Replacements in an antibody Fv designed against a cupin domain protein

The target was a cupin domain-containing protein from Bacillota.

Target sequence: MTNPNRNFELFKVEVKPHCEYNSDGHAPKTQEYILVARGELTIQLATGKYVLKEGDSIHFDCYLPHIFINHLDTMLEFTDIIYYL

Starting heavy chain (HC) and light chain (LC), each numbered sequentially: VH: EVQLVQSGAEVKKPGASVKVSCEASGYTSTYHYDNWVRQATGQGPEWMGWMFPSSGYPGYAQKFQGRVTLTGDTSISTAYMELSSLRSEDTAVYYCAREPLPVGAKPRPKEELWGRGTLVTVSS VL: DIVMTQSPSILSASVGDRVTITCRASQTIYNFLAWYQQKPAEAPKLLIYKASTLQSGVPSRFSGSGSGTEFTLTISSLQPDDFGIYYCQQDYNLKLNFGQGTKVEIK

Modelled complex:
């Protein structure tokens, strides 16, 4: 990392029970960080499918399509950071 | 190692129902998809639906919506596929296939398991 | 449903030949494409996933390529054990649609 980085966006995402959210991908050279706050996130990435429990985190290249899935009967909440390189 | 053991072959009359079981033996977790796929003689595999045992919720192929019920019992590591209103064209080998999902962010090689299949014959 | 279309339907080749099978998806599935081999009276066996990643234990003569809507399975030097039926299968949206199959026969 050669420059100070202040180029990021931070979101609180909520996914209703048994719903999914499809993302078409973000701008080129972007990365995304997820921190699960409540519930369990099933995530489909270009690299594979993963389950994240409360307190788990993941980062990935988010210019590719990705899918967030809530398979539980309760609300899923996660912090979503999109980081511009 | 995890093995998928399916119930034995069945012969049914048109209009009946069939319930095929798929038991995982060995180490298992509840974070996986159990897929059901059937294959008639001389035909390609046909996806019927998935079940996510951790939540108890299934997703069905549109062709089978209303006739197939996918369930599971995590206490005995067993998945079930029930197909109702059987017809002669439902004669096929029925497979269960499991896709385990890693928990956490650690990448892992793809693991996929198939049962040996259950022949269901529908005849008068 | 995403329709998966394979060609050819039947392929006859000799031991040692390079064999190519193609698969077309009715919409983009990016790289979420798997290839299976099936022998008579057996369950399908996974060969390749994510379009080009070789499954553990599969011989290196098998390779996959493509993205989007068009994909290729190649066997660089056909062996007697490679006869059977090959299927592509999409894994983009949790609905595991298969192609109709390509039968590889050894002359």
């Amino acid at each position: 990392m050669t420059n100070p980085n202040r180029n990021f966006e931070l979101f609180k995402v909520e996914v209703k029970p048994h719903c999914e959210y499809n993302s078409d991908g973000h701008a080129p050279k972007t990365q995304e960080y997820i921190l699960v706050a409540r519930g369990e996130l099933t995530i489909q990435l270009a690299t594979g499918k993963y389950v994240l429990k409360e307190g788990d985190s993941i980062h990935f290249d988010c210019y590719l399509p990705h899918i967030f899935i809530n398979h539980l009967d309760t609300m899923l909440e996660f912090t979503d950071i999109i980081y511009y390189l | 190692e995890v093995q998928l053991v399916q119930s034995g072959a069945e012969v049914k009359k048109p209009g009946a129902s069939v319930k095929v079981s798929c038991e995982a033996s060995g180490y298992t977790s509840t974070y996986h998809y159990d897929n059901w796929v059937r294959q008639a003689t001389g035909q390609g595999p046909e996806w019927m639906g998935w079940m996510f045992p951790s939540s108890g919720y299934p997703g069905y192929a549109q062709k089978f919506q209303g006739r197939v019920t996918l369930t599971g019992d995590t206490s005995i590591s067993t998945a079930y596929m029930e197909l109702s209103s059987l017809r002669s064209e439902d004669t096929a080998v029925y497979y269960c296939a499991r896709e385990p999902l890693p928990v956490g962010a650690k990448p892992r090689p793809k693991e996929e398991l198939w049962g040996r299949g259950t022949l269901v014959t529908v005849s008068s | 449903d995403i329709v998966m279309t394979q060609s050819p339907s039947i392929l006859s080749a000799s031991v040692g030949d390079r064999v190519t099978i193609t698969c077309r998806a009715s919409q983009t599935i990016y790289n979420f494409l798997a290839w299976y081999q099936q022998k008579p009276a057996e369950a399908p066996k996974l060969l390749i996933y994510k379009a080009s990643t070789l499954q553990s234990g599969v011989p290196s003569r098998f390779s996959g390529s493509g993205s989007g809507t068009e994909f290729t399975l190649t066997i660089s030097s056909l062996q007697p054990d490679d006869f059977g039926i090959y299927y592509c299968q999409q894994d983009y949206n949790l609905k595991l649609n298969f192609g109709q199959g390509t039968k590889v026969e050894i002359k």

Nothing was measured in a lab, and every structure and effect described here was a computational prediction.

Round 1 replaced Y to H at HC position 57, in CDR-H2, where the tyrosine had rested against target H18. This was predicted to be helpful, and the variant became the running best. The histidine kept the H18 contact and also lay against target H71, forming a hydrogen bond with it. Its compact ring, with nitrogens that can donate or accept a hydrogen bond, probably suited this pair of histidines better.

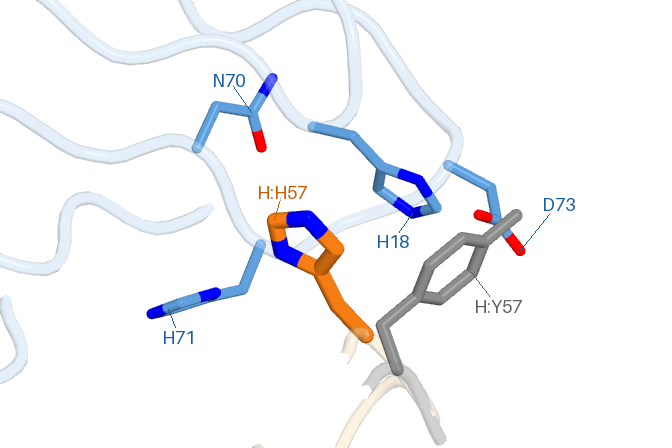
Y to H at HC position 57 near target H18, N70, H71 and D73, with the old side chain gray, the new one orange and target residues blue. In every panel, a dashed line is a polar contact in that particular model; some don't hold up in repeat predictions, and the text doesn't count them.

Round 2 tried Y to E at HC position 33, in CDR-H1. The tyrosine had both touched and hydrogen-bonded to target H71. The variant was expected to be a much weaker binder and was dropped. It could not be placed reliably on the target, so its contacts were unknown. A flexible, charged glutamate was plausibly a poor substitute for a broad ring against H71.

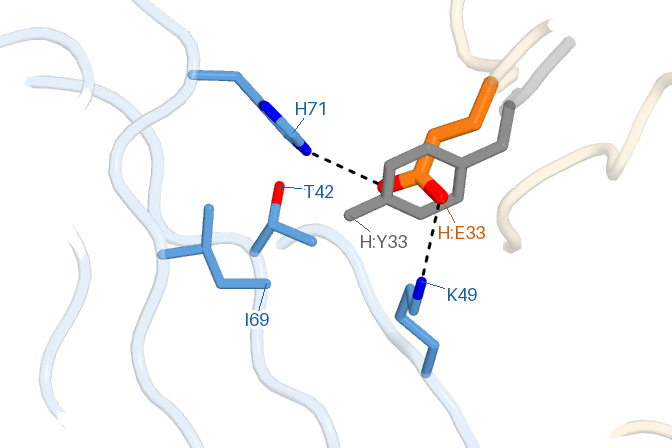
Y to E at HC position 33, with target T42, K49, I69 and H71.

Round 3 combined Y to F at HC position 31, Y to W at HC position 33, Y to F at LC position 30 and Y to P at LC position 92. HC Y31 had hydrogen-bonded to target E40 and touched V51 and K53, while HC Y33 engaged H71. Both LC tyrosines had met target P65, and the backbone of LC Y92 bonded to Q44. The set was predicted to weaken binding greatly and was discarded. No dependable pose emerged. Lost hydroxyls, a bulkier ring or proline's constraint on the backbone could each have contributed.

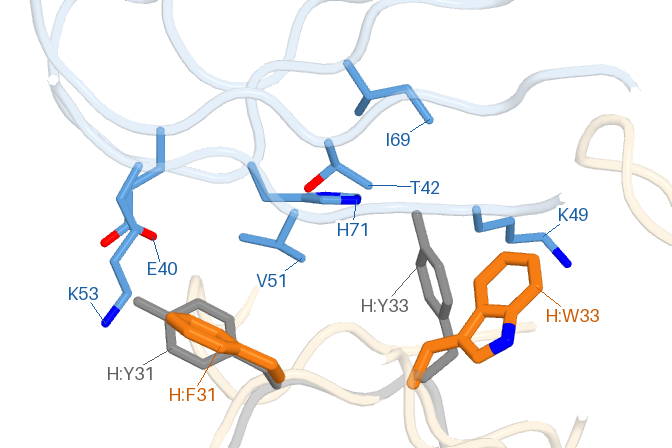
Y to F at HC position 31 and Y to W at HC position 33, overlaid on the earlier pose near target E40, V51, K53 and H71.

Round 4 made the replacement A to L at HC position 105, a CDR-H3 residue that sat against target I58. The prediction was that this was harmful, so alanine stayed. Leucine reached the same I58 and gained no other partner. The contacts did not explain the loss, though there may have been little room for a large side chain.

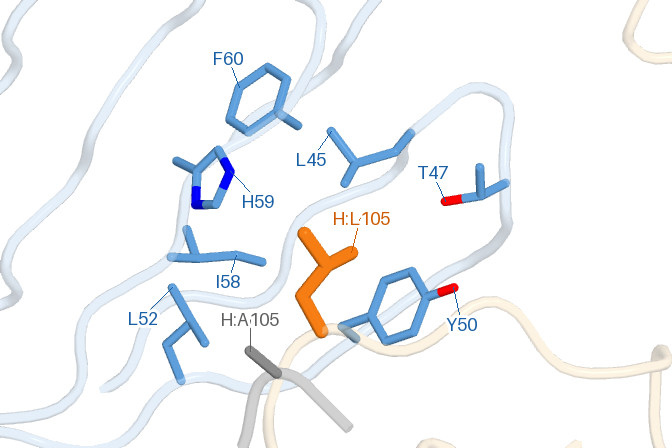
A to L at HC position 105, with target Y50, L52, I58 and F60.

Round 5 tested N to R at LC position 93, in CDR-L3, where asparagine had only grazed target Q44 and I67. This was predicted to strengthen binding greatly, and it joined the running best. Arginine formed a salt bridge with target E20 and lay along N22 and I67, while its backbone bonded to Q44. LC Y92 lost its own bond to Q44, but LC N31 and K50 gained hydrogen bonds to the backbone of target A46 and T47, and LC F32 reached P65. A long, positive side chain apparently reached an acidic partner and helped seat the whole LC.

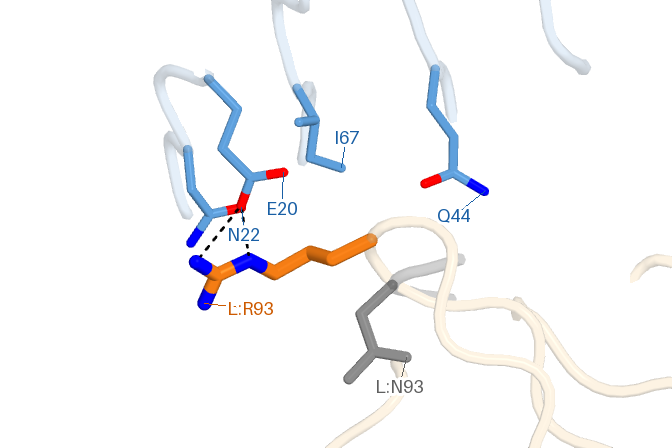
N to R at LC position 93, with target E20, N22, Q44 and I67.

Round 6 introduced P to N at HC position 102. This CDR-H3 proline had leaned on target Y50 and shared a backbone hydrogen bond with V51. The replacement was predicted to be harmless but no improvement, and the running best was unchanged. Asparagine kept both contacts and bonded to the backbone of target K49 through its side chain and its own backbone, which has the NH that proline lacks. However, HC H57 shifted from target H71 to D73 and HC V103 left K53, perhaps cancelling the gain.

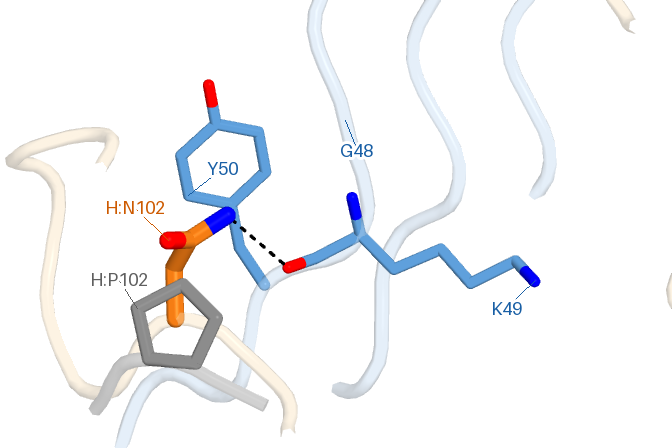
P to N at HC position 102, with target G48, K49 and Y50.

Round 7 changed the HC by F to S at position 52, S to K at 55, E to N at 99 and L to E at 101. F52 had touched target H71, and S55 had bonded to the H71 backbone and touched L72. E99 had formed a salt bridge with target K49, and L101 had covered K49 and V51. A far weaker binder was expected, and the set was rejected. The pose was too uncertain to read. Losing a ring, a charge pair and a nonpolar contact together may have been too much, but no single cause was isolated.

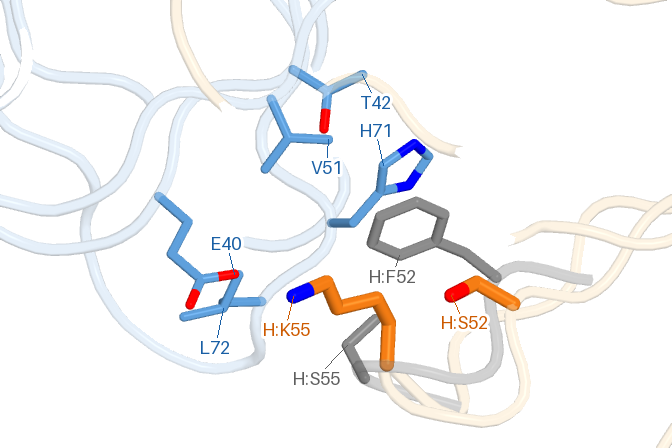
F to S at HC position 52 and S to K at HC position 55, overlaid on the earlier pose near target E40, V51, H71 and L72.

Round 8 examined R to H at LC position 93, where arginine had paired with target E20 and contacted N22, I67 and Q44. Binding was predicted to weaken, and arginine was retained. Histidine preserved the last three contacts and added a hydrogen bond to N22, but the salt bridge disappeared. Like the original asparagine, it was shorter and probably uncharged, suggesting that reach and charge mattered here.

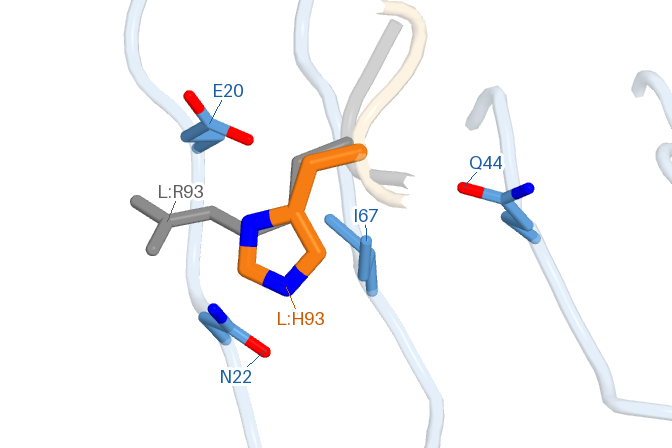
R to H at LC position 93, with target E20, N22, Q44 and I67.

Round 9 applied H to Y at HC position 57, where histidine had touched target H18 and H71 and hydrogen-bonded to the latter. This reversal was predicted to be harmful and was not kept. Tyrosine again met only H18, supporting the inference that histidine's advantage came from H71, even with LC R93 present.

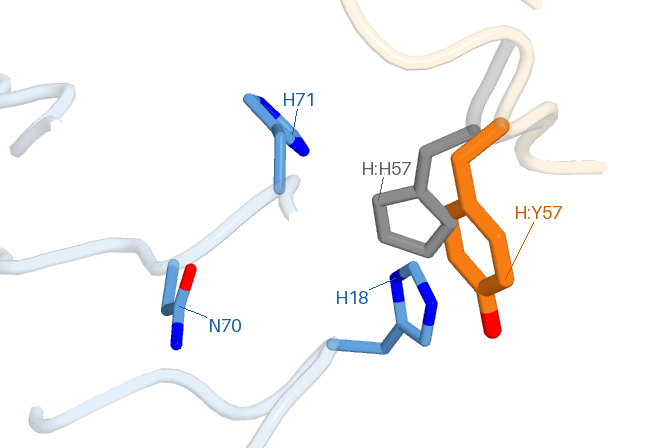
H to Y at HC position 57, with target H18, N70 and H71.

Round 10 replaced K to G at HC position 106, a CDR-H3 residue that had only brushed target Y50. The variant was expected to be a much weaker binder, so lysine remained. Glycine had the same marginal contact, leaving the loss unexplained by the interface. Its flexibility may have loosened the loop that paired with the target's strand.

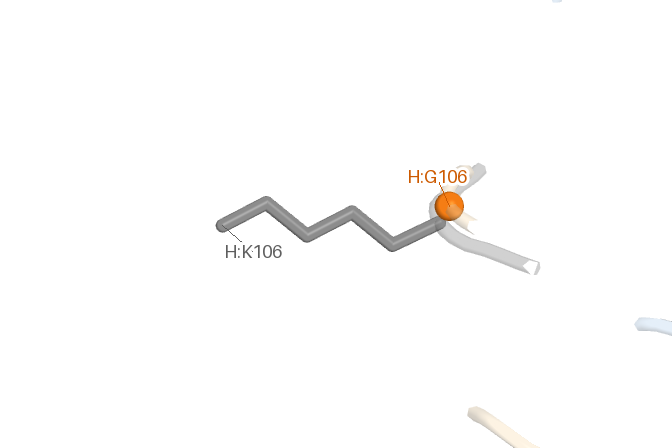
K to G at HC position 106, with no target residue close enough to be drawn.

Round 11 tried F to Y at HC position 52, whose ring had rested on target H71. The predicted effect was neutral, and phenylalanine was kept. Tyrosine held the H71 contact and hydrogen-bonded to target E40. Meanwhile HC Y31 moved from E40 to K53, HC H57 gained target D73, and HC S55 lost its bond to H71. The added hydroxyl seemed mostly to redistribute hydrogen bonds.

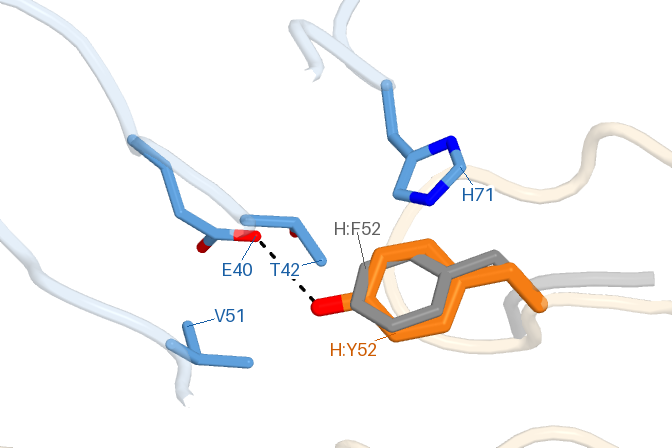
F to Y at HC position 52, with target E40, T42, V51 and H71.

Round 12 brought together Y to V at HC position 33, S to N at HC position 55, F to Y at LC position 32 and L to I at LC position 94. Both HC residues had hydrogen-bonded to target H71. LC F32 had covered target Q44, L45, A46 and P65, and LC L94 had touched K49 and I69. The combination was predicted to be very harmful and was set aside. It had no trustworthy pose. Removing HC Y33 was a plausible cause, given round 2, but the others could not be cleared.

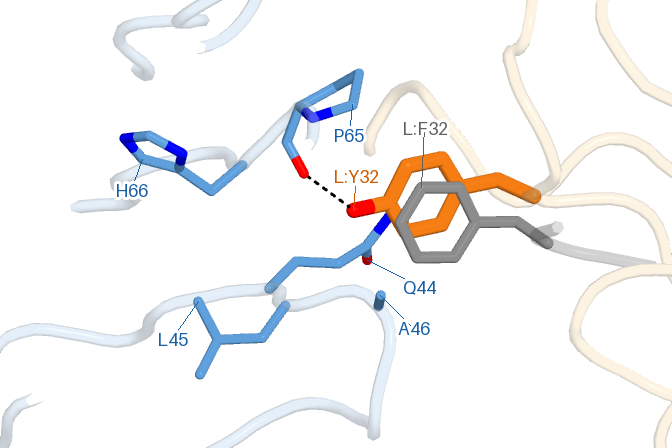
F to Y at LC position 32, with target Q44, L45, A46 and P65.

Round 13 tested V to F at HC position 103, in CDR-H3, where valine had touched target K53. A large weakening of binding was predicted, and valine stayed. Phenylalanine contacted both V51 and K53, so lost contact was not the explanation. The ring may have strained the neighbouring backbone pairing with target V51.

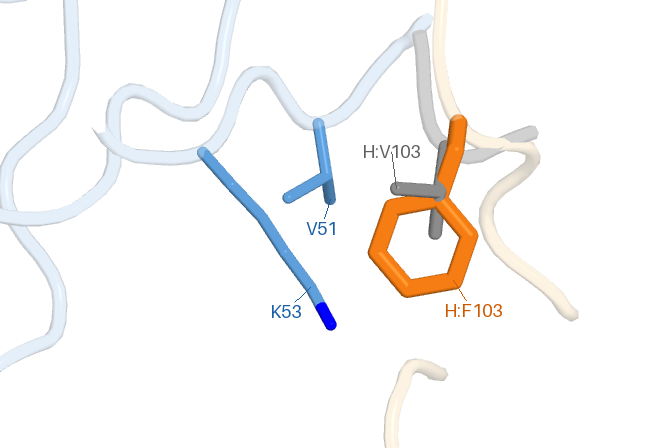
V to F at HC position 103, with target V51 and K53.

Round 14 combined F to S at HC position 52, P to F at HC position 102, Y to M at LC position 30 and R to Q at LC position 93. HC F52 had met target H71, and HC P102 had engaged Y50 and V51. LC Y30 had bonded to target D24 and touched P65, and LC R93 had paired with E20. This variant was expected to be a far weaker binder and was dropped. Its placement was unreliable. Losing arginine's charge probably contributed, as round 8 suggested, though the effects could not be separated.

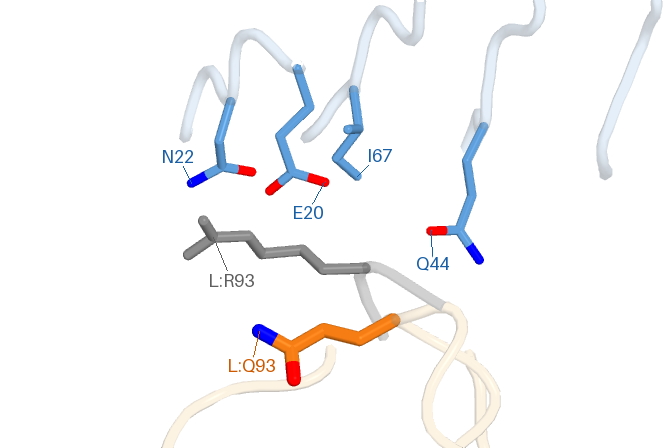
R to Q at LC position 93, overlaid on the earlier pose near target E20, N22, Q44 and I67.

Round 15 changed the HC by S to Y at position 29, P to L at 53, P to N at 102 and A to S at 105. S29 and P53 had made no lasting target contact, P102 had engaged target Y50 and V51, and A105 had touched I58. Together these were predicted to strengthen binding, giving a new running best. HC Y29 and L53 stayed off the target, N102 again added bonds to the K49 backbone, and S105 kept I58. HC F52 gained target V51, and HC Y31 traded E40 for a bond to K53. LC Y30 lost its bond to D24, and HC K110 came near the like-charged target K49. Since N102 alone had been neutral, the benefit presumably involved the other replacements, perhaps through loop shape, but none could be credited individually.

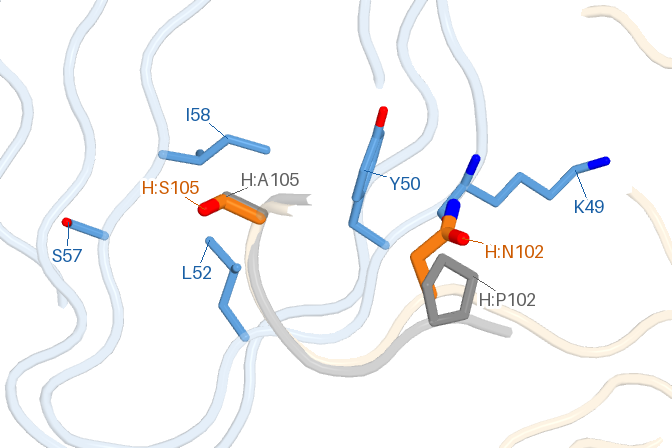
P to N at HC position 102 and A to S at HC position 105, with target K49, Y50, L52, S57 and I58.

The round 15 design was the best overall, expected to be a much stronger binder than the start, with a confidently modelled interface. It carried HC Y29, L53, H57, N102 and S105, and LC R93.

Final sequences: VH: EVQLVQSGAEVKKPGASVKVSCEASGYTYTYHYDNWVRQATGQGPEWMGWMFLSSGHPGYAQKFQGRVTLTGDTSISTAYMELSSLRSEDTAVYYCAREPLNVGSKPRPKEELWGRGTLVTVSS VL: DIVMTQSPSILSASVGDRVTITCRASQTIYNFLAWYQQKPAEAPKLLIYKASTLQSGVPSRFSGSGSGTEFTLTISSLQPDDFGIYYCQQDYRLKLNFGQGTKVEIK

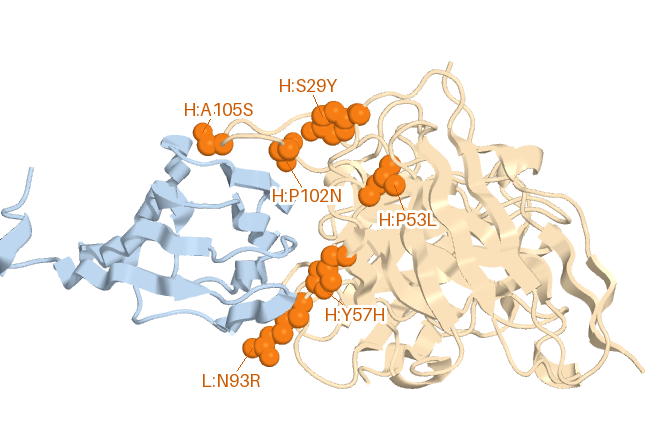
The final complex, with the target pale blue, the binder pale orange and side chains that differ from the start as orange spheres.

Around target H71, the predictions favored rings and hydrogen-bonding groups: HC Y33, W50, F52, S55 and H57. Histidine outdid tyrosine at HC 57, while either phenylalanine or tyrosine served at HC 52. Along the target's K49 to V51 strand, the favored design paired backbones through HC N102 and G104, laid HC L101 over the side chains, and met K49 with acidic HC E99 and LC D91.

On the LC, the predictions favored a long, positive side chain at position 93, whose acidic partner was target E20 at first and D24 in the final model. LC Y30, F32 and Y92 provided rings around target P65, and CDR-L3 backbone groups bonded to Q44. The predictions argued against a bulky ring at HC 103, leucine at HC 105, glycine at HC 106, giving up HC Y33, and replacing several established contact residues at once.